# Nanobody substitutions at a strand-rich site on a HotDog domain

A site built from strands and loops poses two chemical problems: backbone groups need well-aligned hydrogen-bond partners, and greasy side chains must be covered without stranding nearby charges. Here a nanobody (VHH) faces such a site on the HotDog ACOT-type domain-containing protein of Tepidimonas fonticaldi. All structures and binding changes come from a model's assessment of each variant's interface, not from measurement.

Target sequence: MAHANAHHALTVVDMAWPDQCNHHGTLFGGAALSWLDRTAFILASRELGGAVVTAALERVQFSAPLPSGHLGECLARIVRRGRRSGAVRALMDASDARGACPSRCCDVLLTYVALPD

Starting nanobody: QVQLVESGGGSVQAGGSLRLSCAASGNYTRFYIFGWFRQAPGKEREGVAALLIGFPRIYYADSVKGRFTVSLDNAKNTVYLQMNSLKPEDTALYYCAAVEMIYYHQGTDQPLSIYWGQGTQVTVSA

Predicted structure:
Amino acid sequence: MAHANAHHALTVVDMAWPDQCNHHGTLFGGAALSWLDRTAFILASRELGGAVVTAALERVQFSAPLPSGHLGECLARIVRRGRRSGAVRALMDASDARGACPSRCCDVLLTYVALPD
Amino acid sequence: QVQLVESGGGSVQAGGSLRLSCAASGNYTRFYIFGWFRQAPGKEREGVAALLIGFPRIYYADSVKGRFTVSLDNAKNTVYLQMNSLKPEDTALYYCAAVEMIYYHQGTDQPLSIYWGQGTQVTVSA
Repeated sequence: MAHANAHHALTVVDMAWPDQCNHHGTLFGGAALSWLDRTAFILASRELGGAVVTAALERVQFSAPLPSGHLGECLARIVRRGRRSGAVRALMDASDARGACPSRCCDVLLTYVALPD
Repeated sequence: QVQLVESGGGSVQAGGSLRLSCAASGNYTRFYIFGWFRQAPGKEREGVAALLIGFPRIYYADSVKGRFTVSLDNAKNTVYLQMNSLKPEDTALYYCAAVEMIYYHQGTDQPLSIYWGQGTQVTVSA
């Protein structure tokens, strides 16, 4: 049985760099999705044993901004595994807002499909 | 297993200068981001200055641009923050932070990829 946290998860931290932020000084939504897709892609490629393609992004939710210079923690977890496909839930939280509750910035469900050998 | 040790904090009059140092030691592969954050009493921790290692990408908070300079000595695994023209509003606990290069970890709880120092106090008197 696969361990949900140890074998089917990946965490990546990055910063909201100024060149990735809008004129309001917060991380652009497209950049946030790129972080999440890359994090989830790495996880899916490992779990499916090779080259994968992103087949779908679903249930995208932007619930809080990530200001310029803040760190974002992207967590990806496998939530469904088929023989040639996998669904990954990817989350971005503001990691340096470590108070009582992390600030959830983005949440998405991604589906990857293995490429033929 | 990774330790970040800050030094160089202290008290100074407004207009003065300080240089903070943060040395990394322990068992790590490679850092991706290295930099400085600060937290004043009753406020959230905020980024001050940071480097993307290997690329010409640098962050400075608007409040410190032109006054602070972040730099890295790769040979010593040490990041510096030169703070000039200090103001009372720069008073805060300053933290070094390092983000390790992304590795996929098997068989264990995922270790955090970010490391923080314990902080060094900077106090600027009017």

Numbering is sequential along each chain rather than by an antibody scheme. Each step alters the current lead, initially the starting nanobody.

## Step 1: I to Y at position 33, I to L at 58, I to F at 114

These substitutions are predicted to diminish binding sharply and are dropped. In the current lead, I33 of CDR1 rests against target D14 and W17, I114 of CDR3 meets target L71, and I58 of CDR2 is peripheral. The aromatic rings may crowd the interface, but the variant cannot be placed reliably enough to tell.

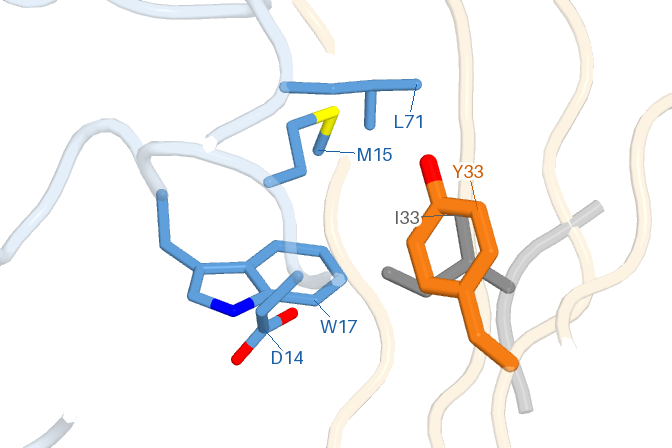
I to Y at position 33, with the old side chain gray, the new one orange, and target D14, M15, W17 and L71 blue. Throughout, dashed lines are the polar contacts of just the one model drawn; the text goes by what most predictions agree on, which may be fewer bonds.

## Step 2: A to W at position 50, Q to E at 106

Predicted binding diminishes greatly, so the current lead stays. Its A50 in CDR2 sits against target M15, while its Q106 in CDR3 grazes target A6 and H7. Tryptophan may not fit where a methyl group does, although no dependable complex emerges and the added charge could also matter.

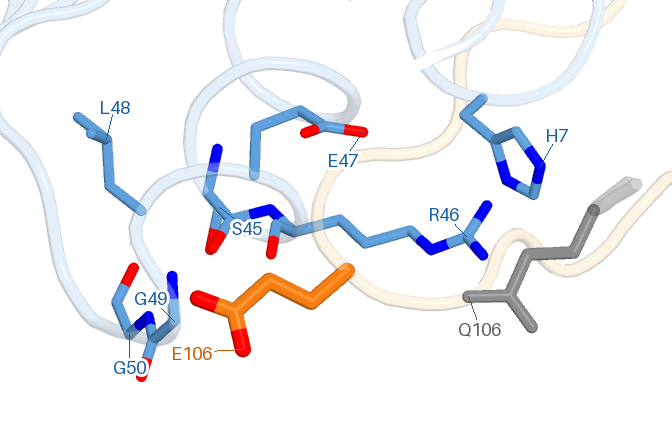
Q to E at position 106, overlaid on the earlier pose near target H7, R46 and E47.

## Step 3: R to G at position 57, Y to V at 104

The pair is predicted to diminish binding severely and is discarded. Binder R57 in CDR2 lies on target W17 and forms a salt bridge with target D19, while binder Y104 in CDR3 covers target L10 and R46. Shortening both plausibly sacrifices this packing, though the variant's placement is uncertain.

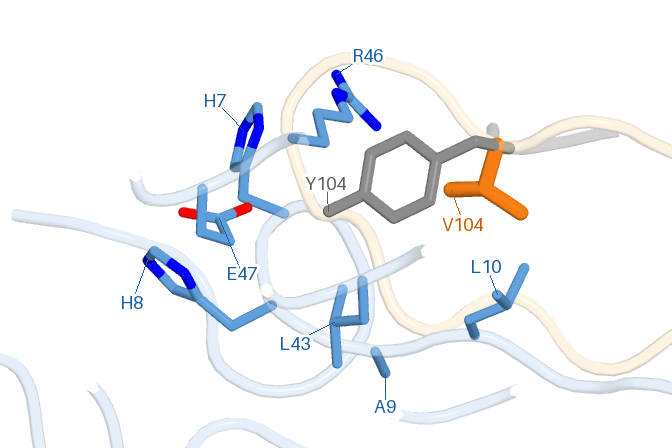
Y to V at position 104, overlaid on the earlier pose near target L10, L43 and R46.

## Step 4: I to L at position 102, Y to F at 104

Together these are predicted to boost binding, and the variant becomes the current lead. Binder L102 keeps the contact with target V12 and adds target L10 and I42. Binder F104 retains target L10 and R46 while reaching target helix residues I42 and L43, and binder H105 gains packing against target L10. Moving a branch point and removing a hydroxyl probably suit this greasy patch between strand and helix, but neither change is tested alone.

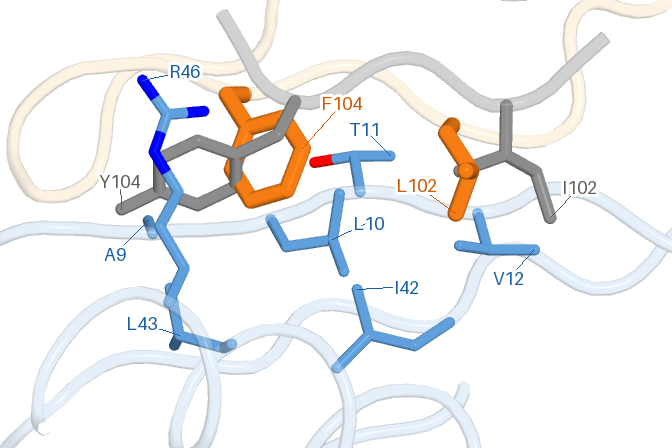
I to L at position 102 and Y to F at 104, with target L10, V12, I42, L43 and R46.

## Step 5: L to R at position 102, I to Y at 114

Binding is predicted to diminish steeply, and neither substitution is kept. Binder L102 occupies the patch of target L10, V12 and I42, and binder I114 touches target V13 and L71. A charge or a larger polar ring may be costly on these nonpolar surfaces, though there is no trustworthy pose to confirm it.

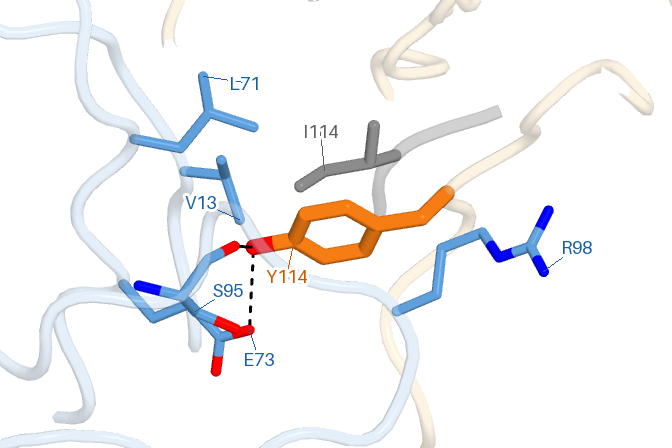
I to Y at position 114, with target V13, L71 and E73.

## Step 6: R to N at position 57, V to A at 99, T to G at 108

This combination is predicted to diminish binding and is set aside. Binder N57 still meets target W17 but lacks the salt bridge to target D19. In CDR3, A99 keeps target V13 but loses target L71, and G108 gives up a faint contact with target R77. The smaller side chains appear to cover the site less fully.

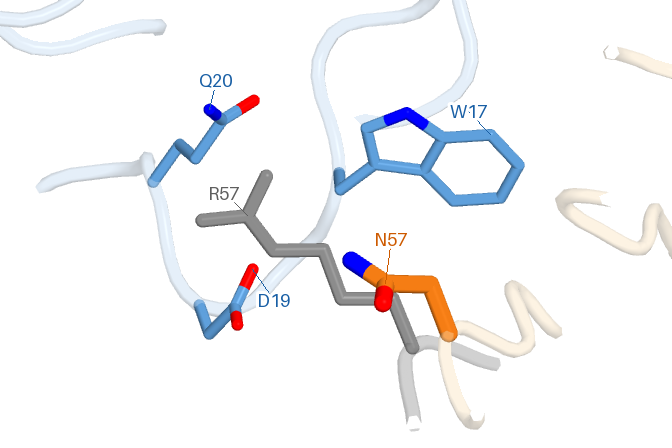
R to N at position 57, with target W17, D19 and Q20.

## Step 7: R to I at position 57, E to Y at 100, H to K at 105

A large predicted loss of binding leaves the current lead unchanged. Its H105 pairs backbones with target A9 and hydrogen-bonds to target T11, whereas its E100 has no stable partner. Lysine may not reproduce the histidine's geometry, and isoleucine cannot form binder R57's salt bridge. Without a credible pose, both explanations remain tentative.

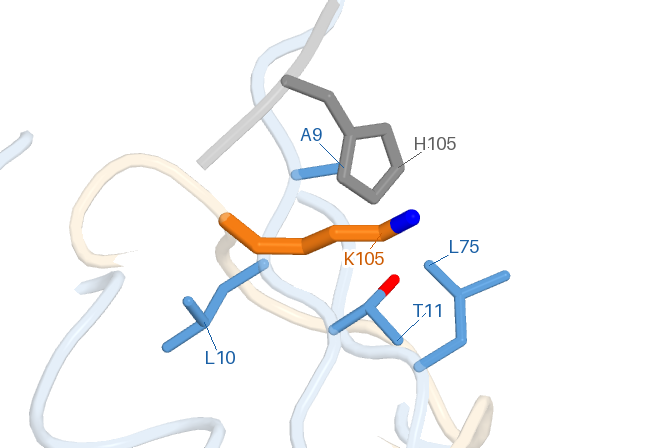
H to K at position 105, overlaid on the earlier pose near target A9, L10, T11 and L75.

## Step 8: A to P at position 50, Y to F at 103, F to K at 104

These are predicted to diminish binding heavily and are not retained. Binder Y103 bonds to target T11 through its backbone, which phenylalanine could also do. Likelier causes are a charge replacing binder F104 beside target L10, I42, L43 and the positive R46, or proline distorting the binder near target M15. The variant's binding geometry is unresolved.

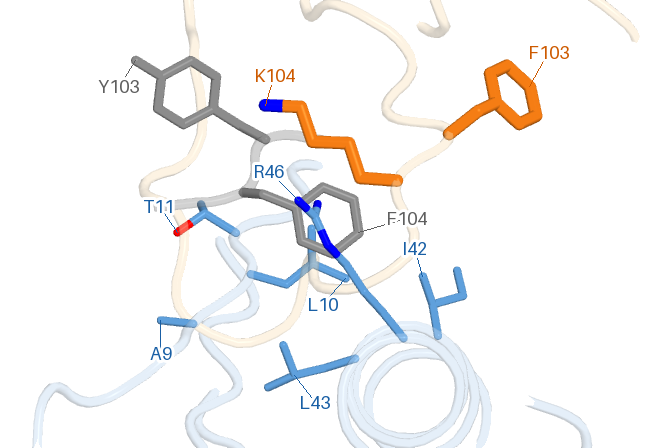
F to K at position 104 and Y to F at 103, overlaid on the earlier pose near target L10, T11, I42 and R46.

## Step 9: I to T at position 58, M to H at 101, Y to V at 103

A boost in binding is predicted, and all three enter the current lead. Binder M101 has no persistent contact, whereas H101 pairs backbones with target V13 and also hydrogen-bonds to that backbone through its side chain. Binder V103 preserves the backbone bond to target T11, binder T58 stays peripheral, and binder Y32 gains packing against target D14. Longer strand pairing is a plausible reason for the joint gain.

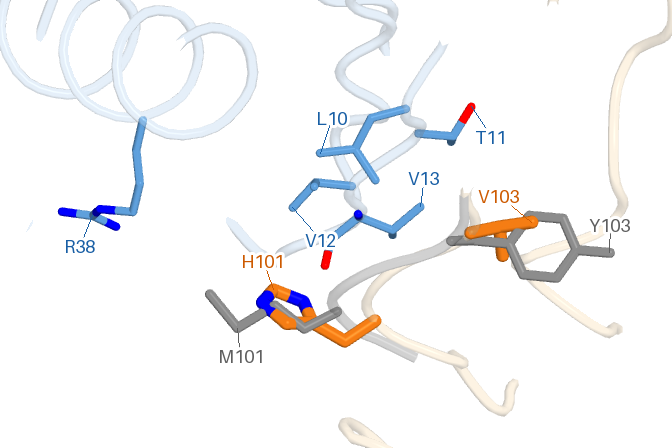
M to H at position 101 and Y to V at 103, with target T11, V12 and V13.

## Step 10: L to Q at position 52, R to K at 57

This CDR2 pair is predicted to boost binding and is carried forward. Both new side chains lie against target W17, as the old ones do, and binder L102 re-establishes contact with target I42. The salt bridge to target D19 disappears, so it seems dispensable here. The local contacts do not readily explain the gain.

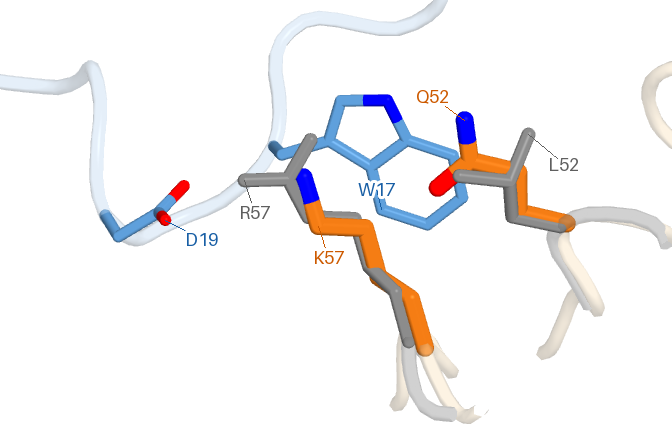
L to Q at position 52 and R to K at 57, with target W17 and D19.

## Step 11: I to L at position 33, H to F at 101

Modelled binding diminishes, and the current lead stands. Binder L33 keeps target W17 but trades target D14 and M15 for L71. Binder F101 loses the hydrogen bonds to target V13 and only brushes target V12, while binder Q106 loses its bond to target H7. Phenylalanine lacks histidine's ring nitrogens, which may help hold the strands together.

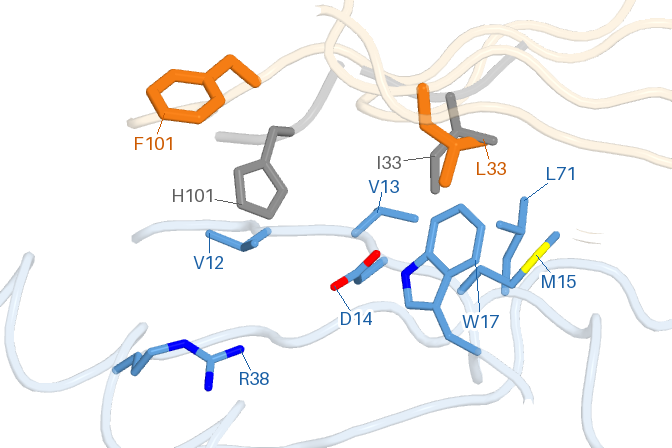
I to L at position 33 and H to F at 101, with target V13, D14, M15, W17 and L71.

## Step 12: I to V at position 53, P to G at 56, I to V at 114

Predicted binding is essentially unchanged, and the variant is not adopted. Binder positions 53 and 56 in CDR2 make no lasting contact before or after. Binder V114 retains target V13 and L71 but not E73, suggesting that the nonpolar contacts matter more here.

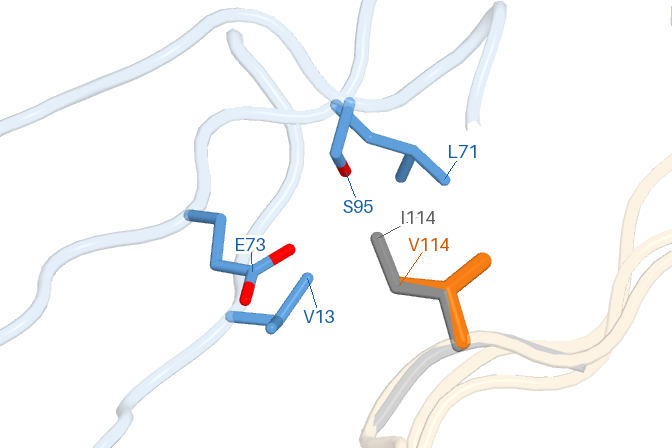
I to V at position 114, with target V13, L71 and E73.

## Step 13: Y to H at position 32, V to L at 103

The two are predicted to diminish binding drastically and are rejected. Binder Y32 in CDR1 packs and hydrogen-bonds with target D14, whereas H32 bonds to the backbone of target V13. Binder L103 loses the backbone pairing with target T11. The nanobody shifts, parting its H101 from target V13 and its I33 from target M15. New packing against target A6, T11 and W17 apparently cannot compensate.

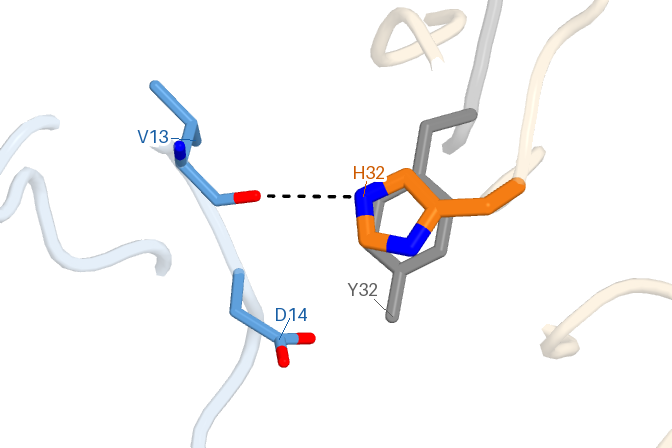
Y to H at position 32, with target V13 and D14.

## Step 14: K to Y at position 57, L to H at 102

Computed binding diminishes greatly, so both are dropped. Binder Y57 maintains contact with target W17, but binder H102 keeps only target V12, losing target L10 and I42. A polar ring is probably a poor replacement for leucine in this patch, though the tyrosine may contribute.

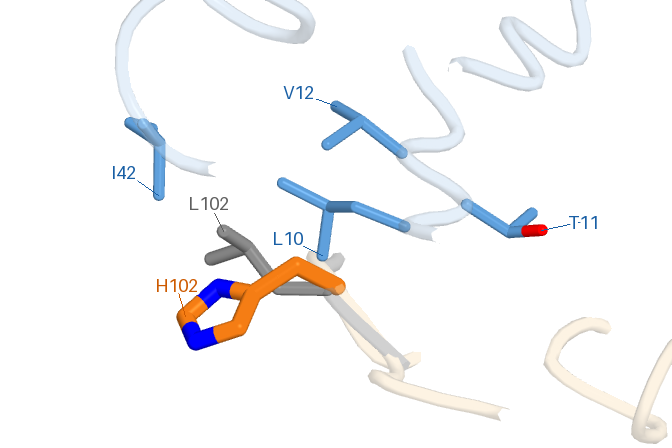
L to H at position 102, with target L10, V12 and I42.

## Step 15: Q to D at position 52, L to M at 102, S to R at 113

This set is predicted to diminish binding and is not kept. Unlike the marginal serine, binder R113 in CDR3 packs against target T11 and V13 and forms a salt bridge with target E73. Binder D52 stays on target W17. However, binder M102 loses target I42, binder Y32 loses target D14, and binder I33 loses target M15. These losses seem to outweigh the new charge pair.

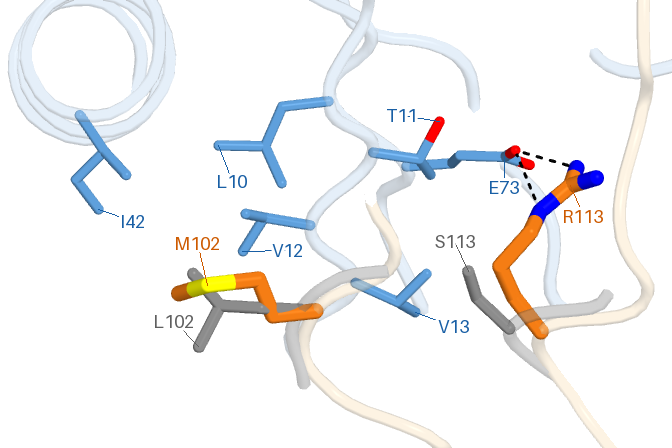
L to M at position 102 and S to R at 113, with target L10, V13, I42 and E73.

## Step 16: H to K at position 101, H to Y at 105, Q to P at 110

Binding is expected to diminish, and the current lead is retained. Binder K101 and Y105 preserve backbone pairing but lose the histidines' additional hydrogen bonds to target V13 and T11, and binder Q106 loses its bond to target H7. Binder Y105 and G107 gain bonds to target R77, while binder P110 skims target T11 and L75. The original bonds may be worth more than their replacements.

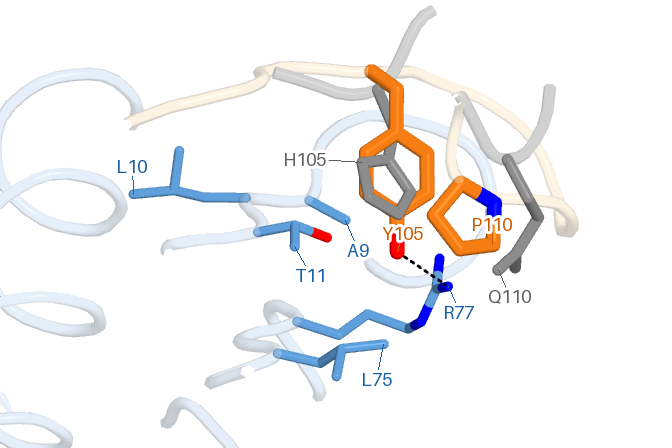
H to Y at position 105 and Q to P at 110, with target A9, T11, L75 and R77.

## The resulting design and what the predictions favor

The best design is that of step 10, with Q52, K57, T58, H101, L102, V103 and F104. Its predicted binding is far better than the starting nanobody's, and its interface is modelled with moderate confidence.

Final nanobody: QVQLVESGGGSVQAGGSLRLSCAASGNYTRFYIFGWFRQAPGKEREGVAALQIGFPKTYYADSVKGRFTVSLDNAKNTVYLQMNSLKPEDTALYYCAAVEHLVFHQGTDQPLSIYWGQGTQVTVSA

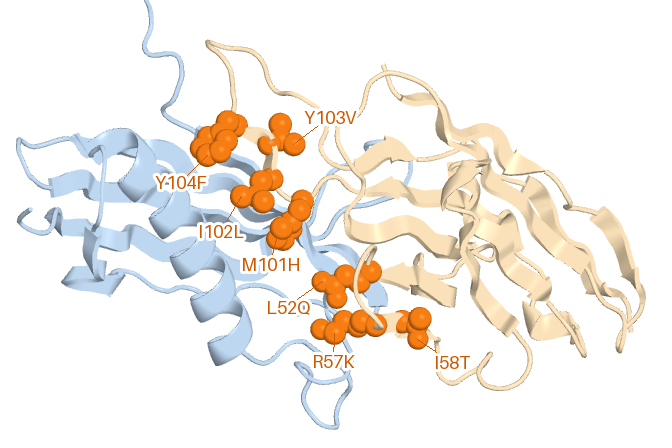
The final complex, with the target pale blue, the binder pale orange, and side chains that differ from the start as orange spheres.

The predictions favor a CDR3 whose positions 101, 103 and 105 pair backbones with target V13, T11 and A9. Histidines at binder 101 and 105 add hydrogen bonds, with a strand-friendly valine between them. Binder 102 and 104 are best nonpolar, with leucine and phenylalanine covering the patch around target L10.

Around target D14, M15 and W17, the favored binder keeps a hydrogen-bonding Y32, a branched I33, a small A50 and flexible Q52 and K57. Aliphatic side chains at binder 99 and 114 cover target V13 and L71. Binder Y59 and framework F37, R45, Y95 and W116 also make contact but are never varied.

The predictions disfavor charged or polar replacements at binder 102 and 104, aromatic bulk at 33, 50 or 114, and new peripheral contacts gained at the expense of the bonds and packing along the target strand. Because every step combines substitutions, these preferences for individual positions remain inferences.